The target is a blue (type 1) copper domain-containing protein from Alphaproteobacteria, or possibly one domain of it: MNFVKLATTAAVLASLGPVSAFAAETVSVQLVGERGGQMAIKLDKTEVPAGEVTFQVANVAANTPHEMVVIKLDKPGETLKVDPAKNRVDEKSLRSMGEVSDLKAGQSGKLTVKLKPGSYELICNIKGHVAAGMVAMFTVKG

The starting design was a 63-residue minibinder: LEDYKDRLREMVRRNGYSEEARELYREYRREYERLRERYRPGEDEEIQFRRSSLREFKQEYLD

In silico complex, binder last:
Amino acid sequence: MNFVKLATTAAVLASLGPVSAFAAETVSVQLVGERGGQMAIKLDKTEVPAGEVTFQVANVAANTPHEMVVIKLDKPGETLKVDPAKNRVDEKSLRSMGEVSDLKAGQSGKLTVKLKPGSYELICNIKGHVAAGMVAMFTVKG
Amino acid sequence: LEDYKDRLREMVRRNGYSEEARELYREYRREYERLRERYRPGEDEEIQFRRSSLREFKQEYLD
């Protein structure tokens, strides 16, 4: 005589919530370089449509902290001026859209912002880093 | 309005660069991040002002 085993099928599938990110562009950003050497911000794409943009930012340096600051430029191709006294760009006169800061070596972060059409520049504004090449041009198309 | 910035400046003035100052900075950064989730850049001058104040403090005292 076989004992009939009740199948415990209280499989309440915890429904995963819907993916809430609609129509957002994602830009992968690598922050590269060590103190005393050349530095760079590397993008997987330099041009996106207007709207929400998510920057996924990885500091791939071995020993150097980095950041990414998103600056809206007044003119395409405008070069941000380094203040020689502080060896960084003066942010008070700039239109900053946001940042991912305090990324220790090997750390990652993200920033989601709504961007209007225009020219942007991404920088790491830690002292000396813009002068070391820590800049990248970025375009938002209308 | 300037309360966060004044508190950090006063703490550094009294205690110098210390782990307490770094902890206070981290606390205000977390508060800023929570506020930012409800706001967008360019929509709220208060959020932009708080961000600028945090960056100025970090650049002058913690970097």

The site centred on a target strand running through Met97, Gly98 and Glu99. Nearby, the target presented acidic Glu67, Glu91 and Asp102, and basic Arg88, Lys92 and Lys114. The starting binder engaged it mainly through helix 3, with Arg51, Arg55 and Lys58 facing the acids, while Arg29 on helix 2 reached target Asp102. All structures and binding outcomes described here were computed, and none was measured.

The first mutant carried P41D, in the binder loop between helices 2 and 3, and ranked far better than the start. Pro41 had rested against target Met97, whereas Asp41 only grazed target Lys114. The gains appeared on helix 2, where binder Tyr32 and Arg36 formed hydrogen bonds to target Glu99, although binder Gln59 lost a backbone hydrogen bond with target Arg88. Removing the rigid proline may have let the loop and helix settle differently. The swap was kept.

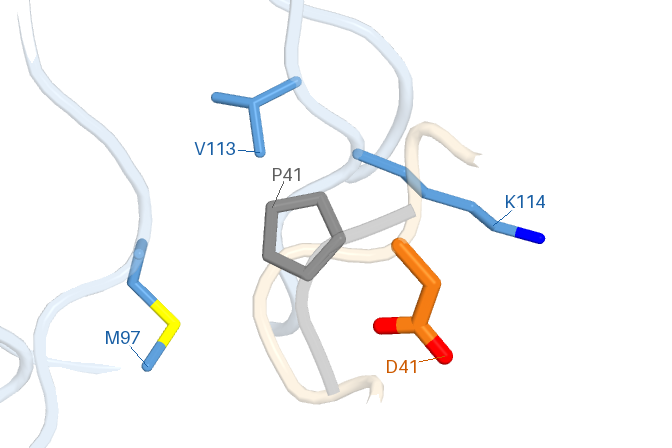
P41D is shown with the old side chain in gray, the new one in orange, and target Met97, Val113 and Lys114 in blue. Dashes in these pictures mark polar contacts in a single prediction; the text goes by what most predictions agree on, which may be fewer bonds.

With S52Y, on helix 3, computed binding went down sharply from the best design so far. Binder Ser52 had made no consistent contact, and the mutant could not be placed on the target with confidence. The larger ring may have been hard to accommodate in this particular sequence, but the contacts do not establish a cause.

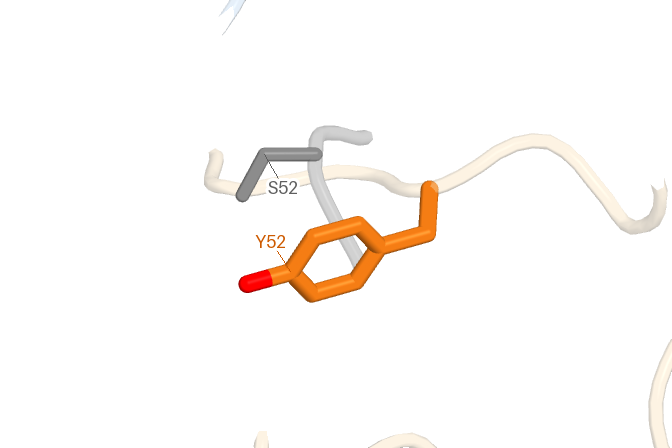
S52Y is shown on the earlier design's pose, with no target residue near enough to draw.

The loop swaps R40H and D41E together ranked worse. Binder Arg40 had formed a salt bridge with target Glu52, lain against Thr112 and shared a main-chain hydrogen bond with Lys114. Neither His40 nor Glu41 kept a steady contact. The binder shifted, gaining some packing along helix 3 but losing the hydrogen bonds from Tyr32 and Arg36 to target Glu99. The shorter, mostly neutral histidine is a plausible cause, though the two swaps were not separated.

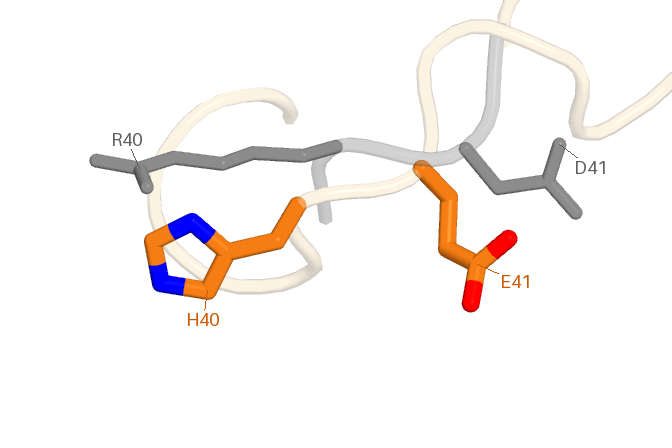
R40H and D41E are shown with the old binder laid onto the new pose and no target residue within drawing range.

Pairing E43W in the loop with R51K on helix 3 had a strongly negative predicted effect. Binder Glu43 had bridged to target Lys72 and Lys116 and touched Met97. Binder Arg51 had paired with target Glu99 and hydrogen-bonded to the backbone of Ser96 and Met97. No reliable pose emerged for the mutant. Tryptophan removes a charge and lysine offers fewer hydrogen bonds than arginine, so either could have contributed.

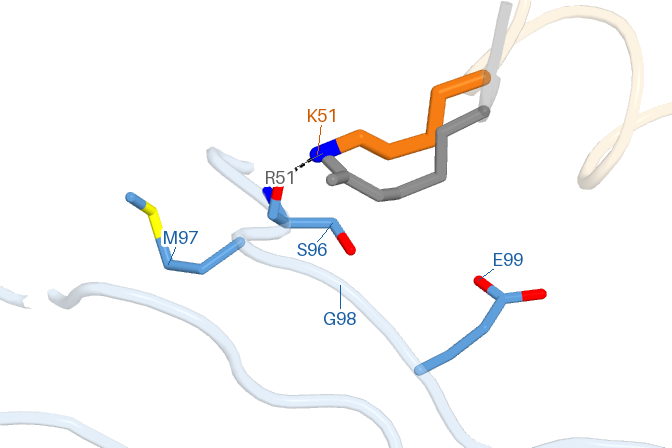
R51K is shown beside target Ser96, Met97, Gly98 and Glu99.

A mutant combining L1M, E43D and S52Y was superior by the score and became the best design so far. Binder residue 1 stayed out of the interface. Asp43 still lay against target Met97, without the lysine salt bridges of the longer glutamate. Tyr52 now rested on target Ser96 and hydrogen-bonded to the backbone of Leu94 and Ser96. Since S52Y alone had fared badly, its effect appears to depend on its companions, perhaps the shorter acid at 43. No single swap can take the credit.

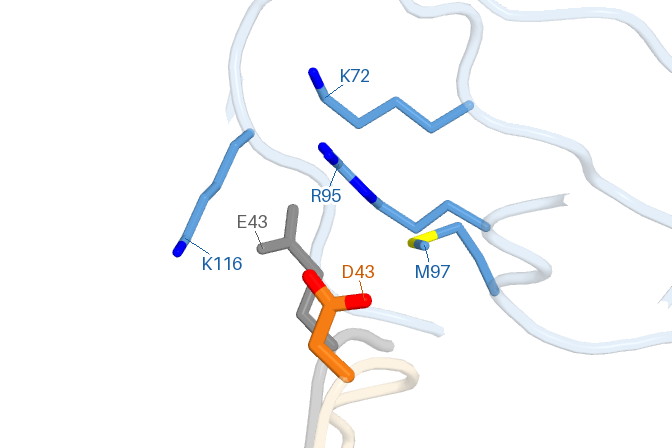
E43D is shown with target Lys72, Arg95, Met97 and Lys116.

D41G in the loop, with Q48R and L54P on helix 3, ranked far worse. None of the replaced binder residues had a steady target contact in the best design so far, yet the mutant had no dependable placement. Damage to the binder's own shape is a reasonable inference, because proline interrupts a helix's backbone hydrogen bonding and glycine loosens a loop.

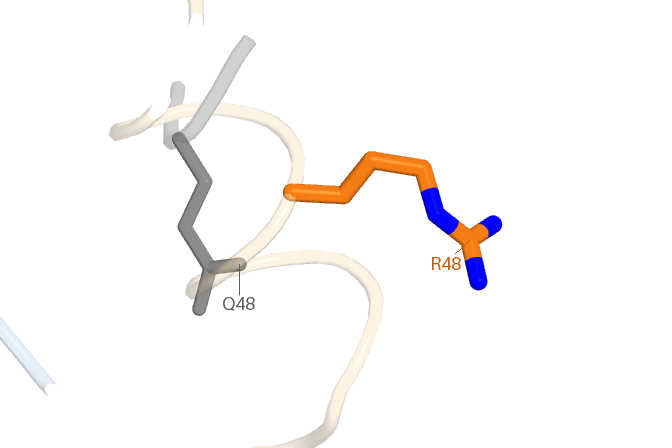
Q48R is laid onto the earlier design's pose, where no target residue is close enough to appear.

Y25R on helix 2 and Q59F on helix 3 left computed binding about level, and neither was kept. Binder Tyr25 had only brushed target Asp102, and Arg25 found no partner. Phe59 gave up the glutamine's hydrogen bond to target Glu91 but lay against Arg88 and Asn125. The pose moved, taking binder Tyr32 and Arg36 from target Glu99 toward Asp102. The gains and losses may have roughly cancelled.

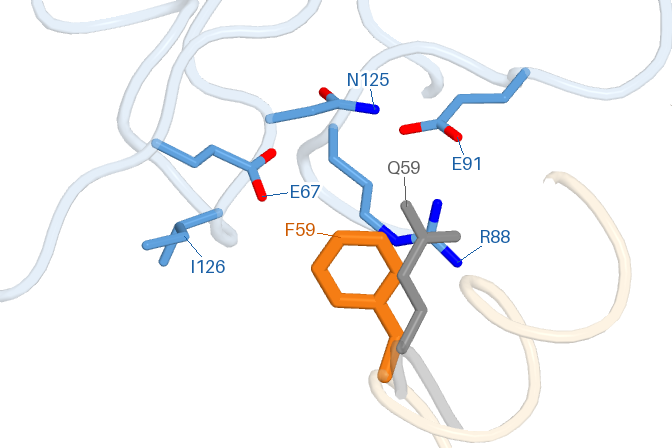
Q59F is shown among target Glu67, Arg88, Glu91, Asn125 and Ile126.

The single loop swap R40G was far inferior by the score. Glycine retained neither the arginine's packing against target Thr112 nor its main-chain hydrogen bond with Lys114, and binder Tyr32 and Arg36 lost their hydrogen bonds to target Glu99. Glycine can make the same backbone bond in principle, so the arginine side chain probably helped hold the loop in position. That reading also fits the mutant containing His40.

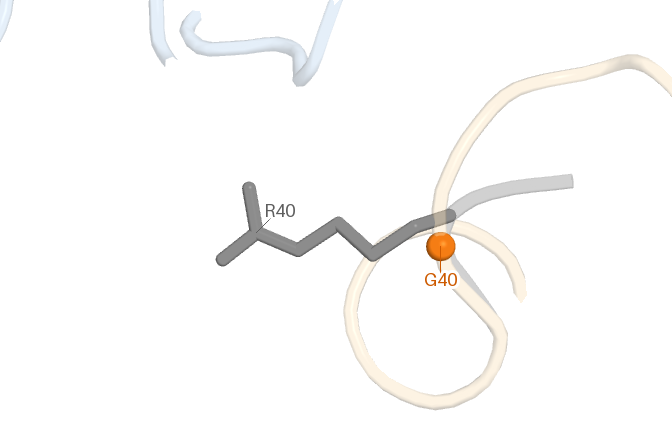
R40G is shown with the old binder superimposed on the new pose and no target residue close enough to draw.

For Y25N, on helix 2, the predicted effect was large and negative. Binder Tyr25 had made only glancing contact with target Asp102, and Asn25 made none that lasted. Elsewhere, binder Tyr32 lost its packing and Arg36 its salt bridge with target Glu99, and binder Asp43 left target Met97. The direct contact seems too slight to explain the drop, so the ring may have helped seat helix 2.

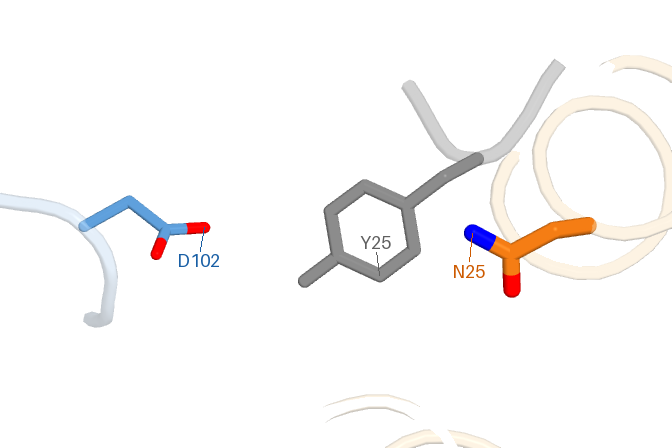
Y25N is shown near target Asp102.

R36E reversed a charge on helix 2, and computed binding fell steeply. Binder Arg36 had held target Glu99 by both side chain and backbone while leaning on Leu111. Glu36 merely skimmed target Met97, and binder Tyr32 and Arg40 lost contacts too. New salt bridges from binder Arg22 and Arg26 to target Asp102 did not compensate. Repulsion from target Glu99 is the likely reason.

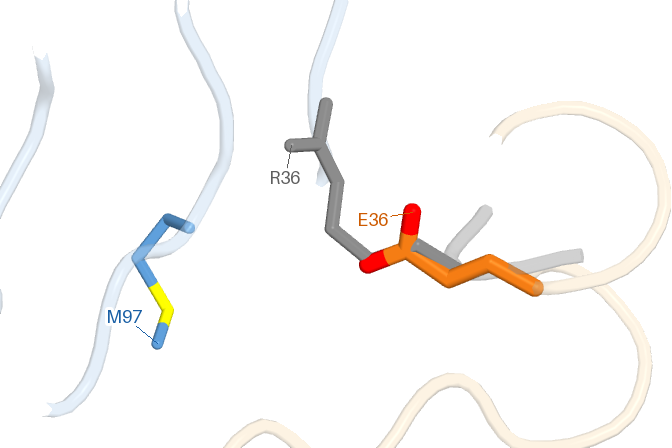
R36E is shown near target Met97, with the old binder laid onto the new pose.

The loop mutant D43I ranked far worse. Binder Asp43 had sat against target Met97, and with isoleucine the complex could not be modelled confidently. A hydrophobic residue might seem a good neighbour for methionine, but this loop may need a polar or acidic one. That would agree with the tolerance of glutamate and aspartate and with the poor showing of the mutant containing Trp43.

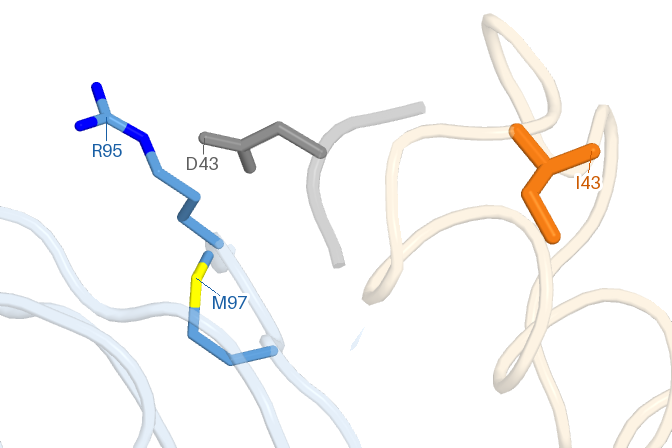
D43I is placed on the earlier design's pose beside target Arg95 and Met97.

R51E, on helix 3, was also much inferior by the score. Binder Arg51 had stretched across target Ser96, Met97 and Glu99, donating a hydrogen bond to the Ser96 backbone and pairing with the Glu99 carboxylate. The mutant had no trustworthy pose. Glutamate cannot donate that bond and would put negative charge beside an acid, which probably explains the loss.

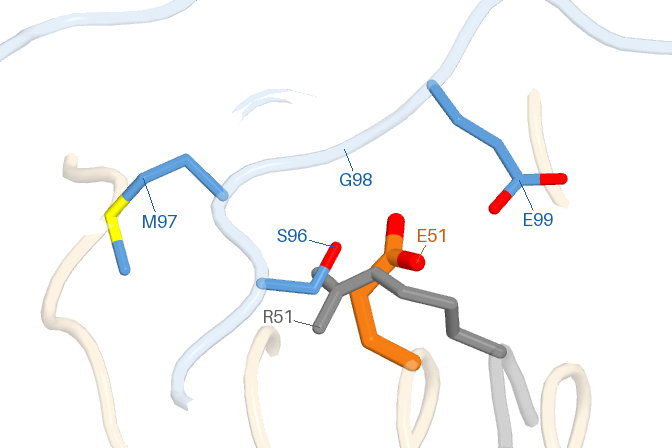
R51E is shown against target Ser96, Met97, Gly98 and Glu99.

With Y17F in a binder loop and Q48R on helix 3, computed binding went up, and both swaps were carried forward. Residue 17 had no steady target contact as either tyrosine or phenylalanine. Gln48 had none either, and Arg48 came close to target Arg95, a like charge. These contacts do not explain the gain, and neither swap was tested alone. The result did show that Arg48, present earlier alongside D41G and L54P, could be tolerated.

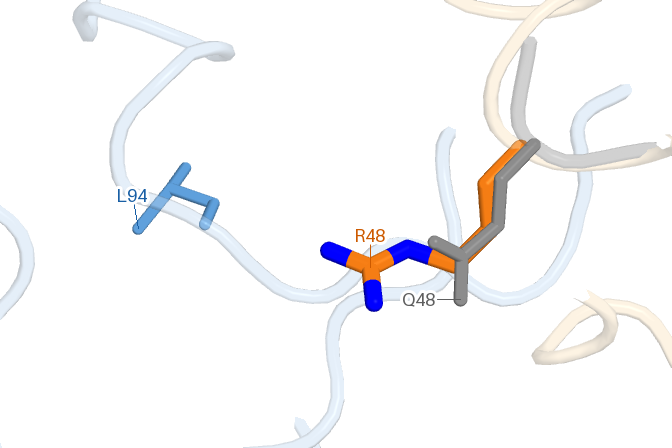
Q48R is shown near target Leu94.

The mutant bearing Y32R, R51K and R55P ranked far worse than the new best design so far. Binder Tyr32 and Arg51 had both engaged target Glu99, while binder Arg55 had bridged target Glu67 and Glu91 and hydrogen-bonded to Ser101. The prediction settled on no confident arrangement. Central side chains changed just as a proline entered helix 3, so the blame cannot be apportioned.

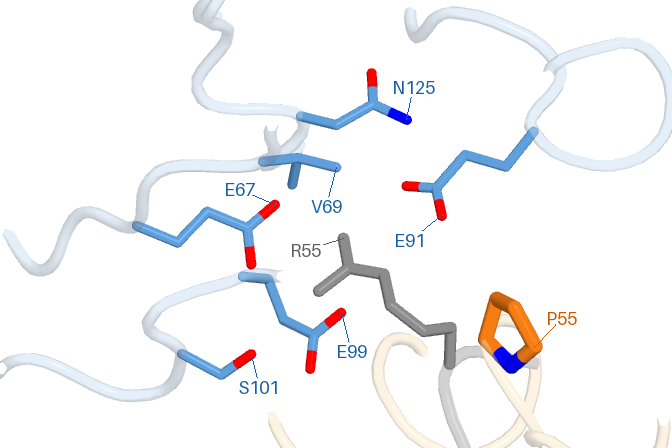
R55P is overlaid on the earlier design's pose among target Glu67, Val69, Glu91, Glu99, Ser101 and Asn125.

Y25R together with Q59Y had a negative predicted effect. Binder Tyr59 lost the glutamine's bond to target Glu91, but packed against Arg88, Asn125 and Ile126 and hydrogen-bonded to Glu67 and the Asn125 backbone. Arg25 lacked the hydrogen bond that Tyr25 by then made to target Asp102. As the pose shifted, binder Arg29 also let go of that acid, and binder Tyr32 moved to it from target Glu99. The disturbance along helix 2 may have outweighed the richer contacts at 59.

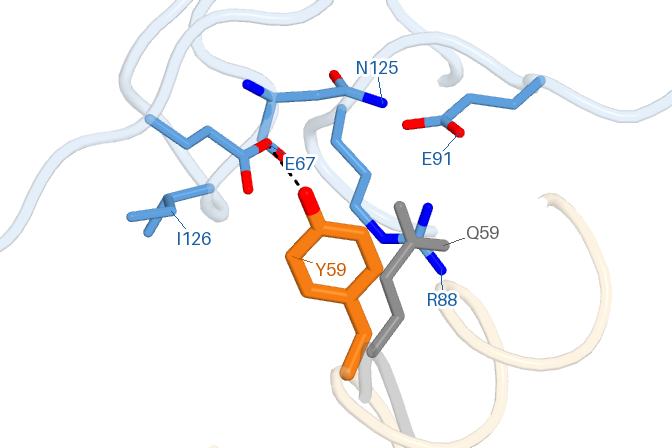
Q59Y is shown with target Glu67, Arg88, Glu91, Asn125 and Ile126.

R29A, on helix 2, sent computed binding far down. Binder Arg29 had lain against target Asp102 and formed a salt bridge with it, and alanine did neither. The hydrogen bond from binder Tyr25 to the same acid disappeared as well. A long, positive side chain here appears to secure this part of the helix to the target loop.

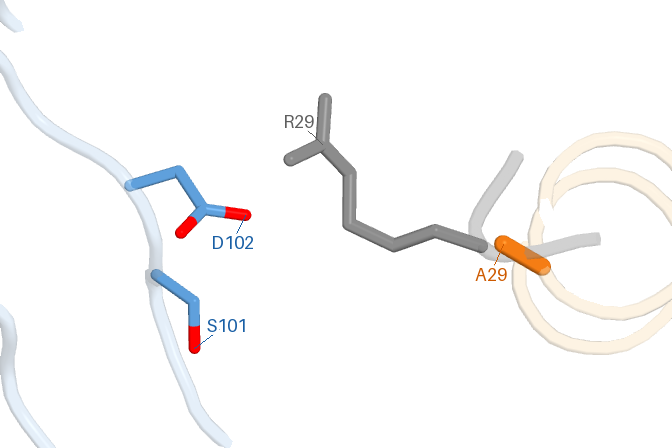
R29A is shown beside target Ser101 and Asp102.

The helix 3 swap R55K proved far inferior by the score. Lys55 preserved the salt bridges to target Glu67 and Glu91 but lost the hydrogen bond to Ser101. Binder Arg51 also rearranged, leaving the backbone of target Ser96 and Met97 and pairing with Glu91, while binder Tyr25 lost its bond to target Asp102. Charge alone was apparently insufficient, perhaps because arginine's broad guanidinium group can organize more partners than lysine's amine.

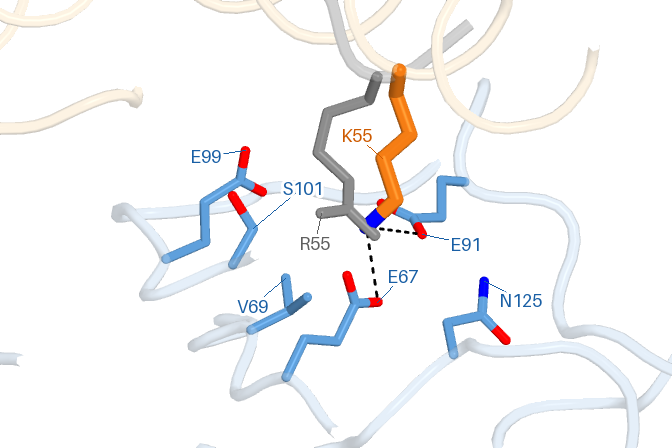
R55K is shown among target Glu67, Val69, Glu91, Glu99, Ser101 and Asn125.

Combining D43T in the loop with R55Q on helix 3 gave a mutant that ranked far worse. Binder Asp43 had by then formed a salt bridge with target Arg95 in addition to touching Met97, and binder Arg55 had paired with target Glu67 and Glu91. The mutant could not be positioned reliably. Both swaps removed a charge that complemented the target, so either or both may have been responsible.

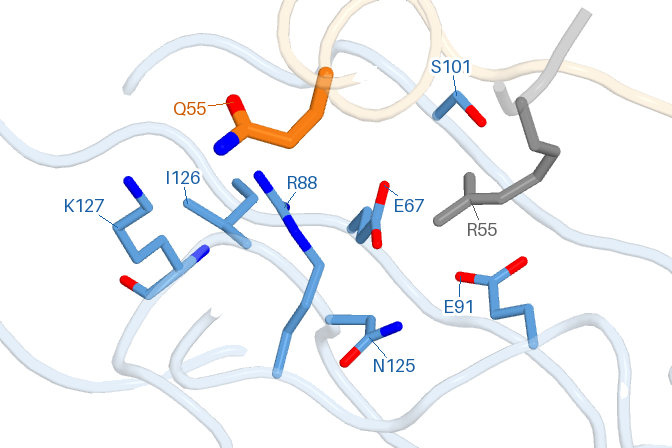
R55Q is set on the earlier design's pose with target Glu67, Arg88, Glu91, Ser101, Asn125, Ile126 and Lys127.

The best design overall carried L1M, Y17F, P41D, E43D, Q48R and S52Y, had a confidently predicted interface and ranked far better than the start: MEDYKDRLREMVRRNGFSEEARELYREYRREYERLRERYRDGDDEEIRFRRYSLREFKQEYLD

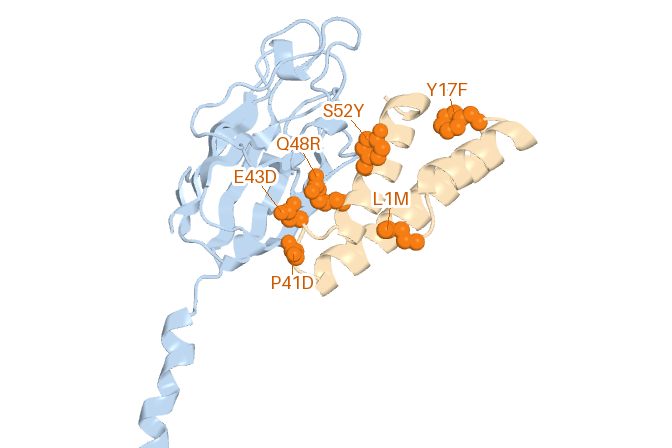
The whole final complex is shown with the target in pale blue, the binder in pale orange and the side chains that differ from the start as orange spheres.

The predictions favored a binder that met this target's acids with arginines from two helices. On helix 2, Arg29 paired with target Asp102 and Arg36 with Glu99. On helix 3, Arg51 held target Glu99 and the neighbouring backbone, and Arg55 joined target Glu67, Glu91 and Ser101. A single swap at each of these positions was very costly, even lysine at 55. Binder Tyr25 and Tyr32 supported this arrangement with hydrogen bonds to target Asp102 and Glu99, respectively. Binder Lys58 and Asp63 added salt bridges but were never varied.

In the binder's connecting loop, the predictions favored arginine at 40 against target Glu52, Thr112 and Lys114, aspartate over proline at 41, and an acid at 43 beside target Arg95 and Met97. Binder Tyr52, which ended up against target Lys92, was favorable only as part of a combination, and the separate contributions of Met1, Phe17 and Arg48 remained unresolved. Aromatic residues at binder position 59 brought no net gain when paired with Y25R. The modelled results argued against acids at binder positions 36 and 51, small side chains at 25, 29 and 40, hydrophobic residues at 43 and, on the evidence of combined swaps only, proline within helix 3.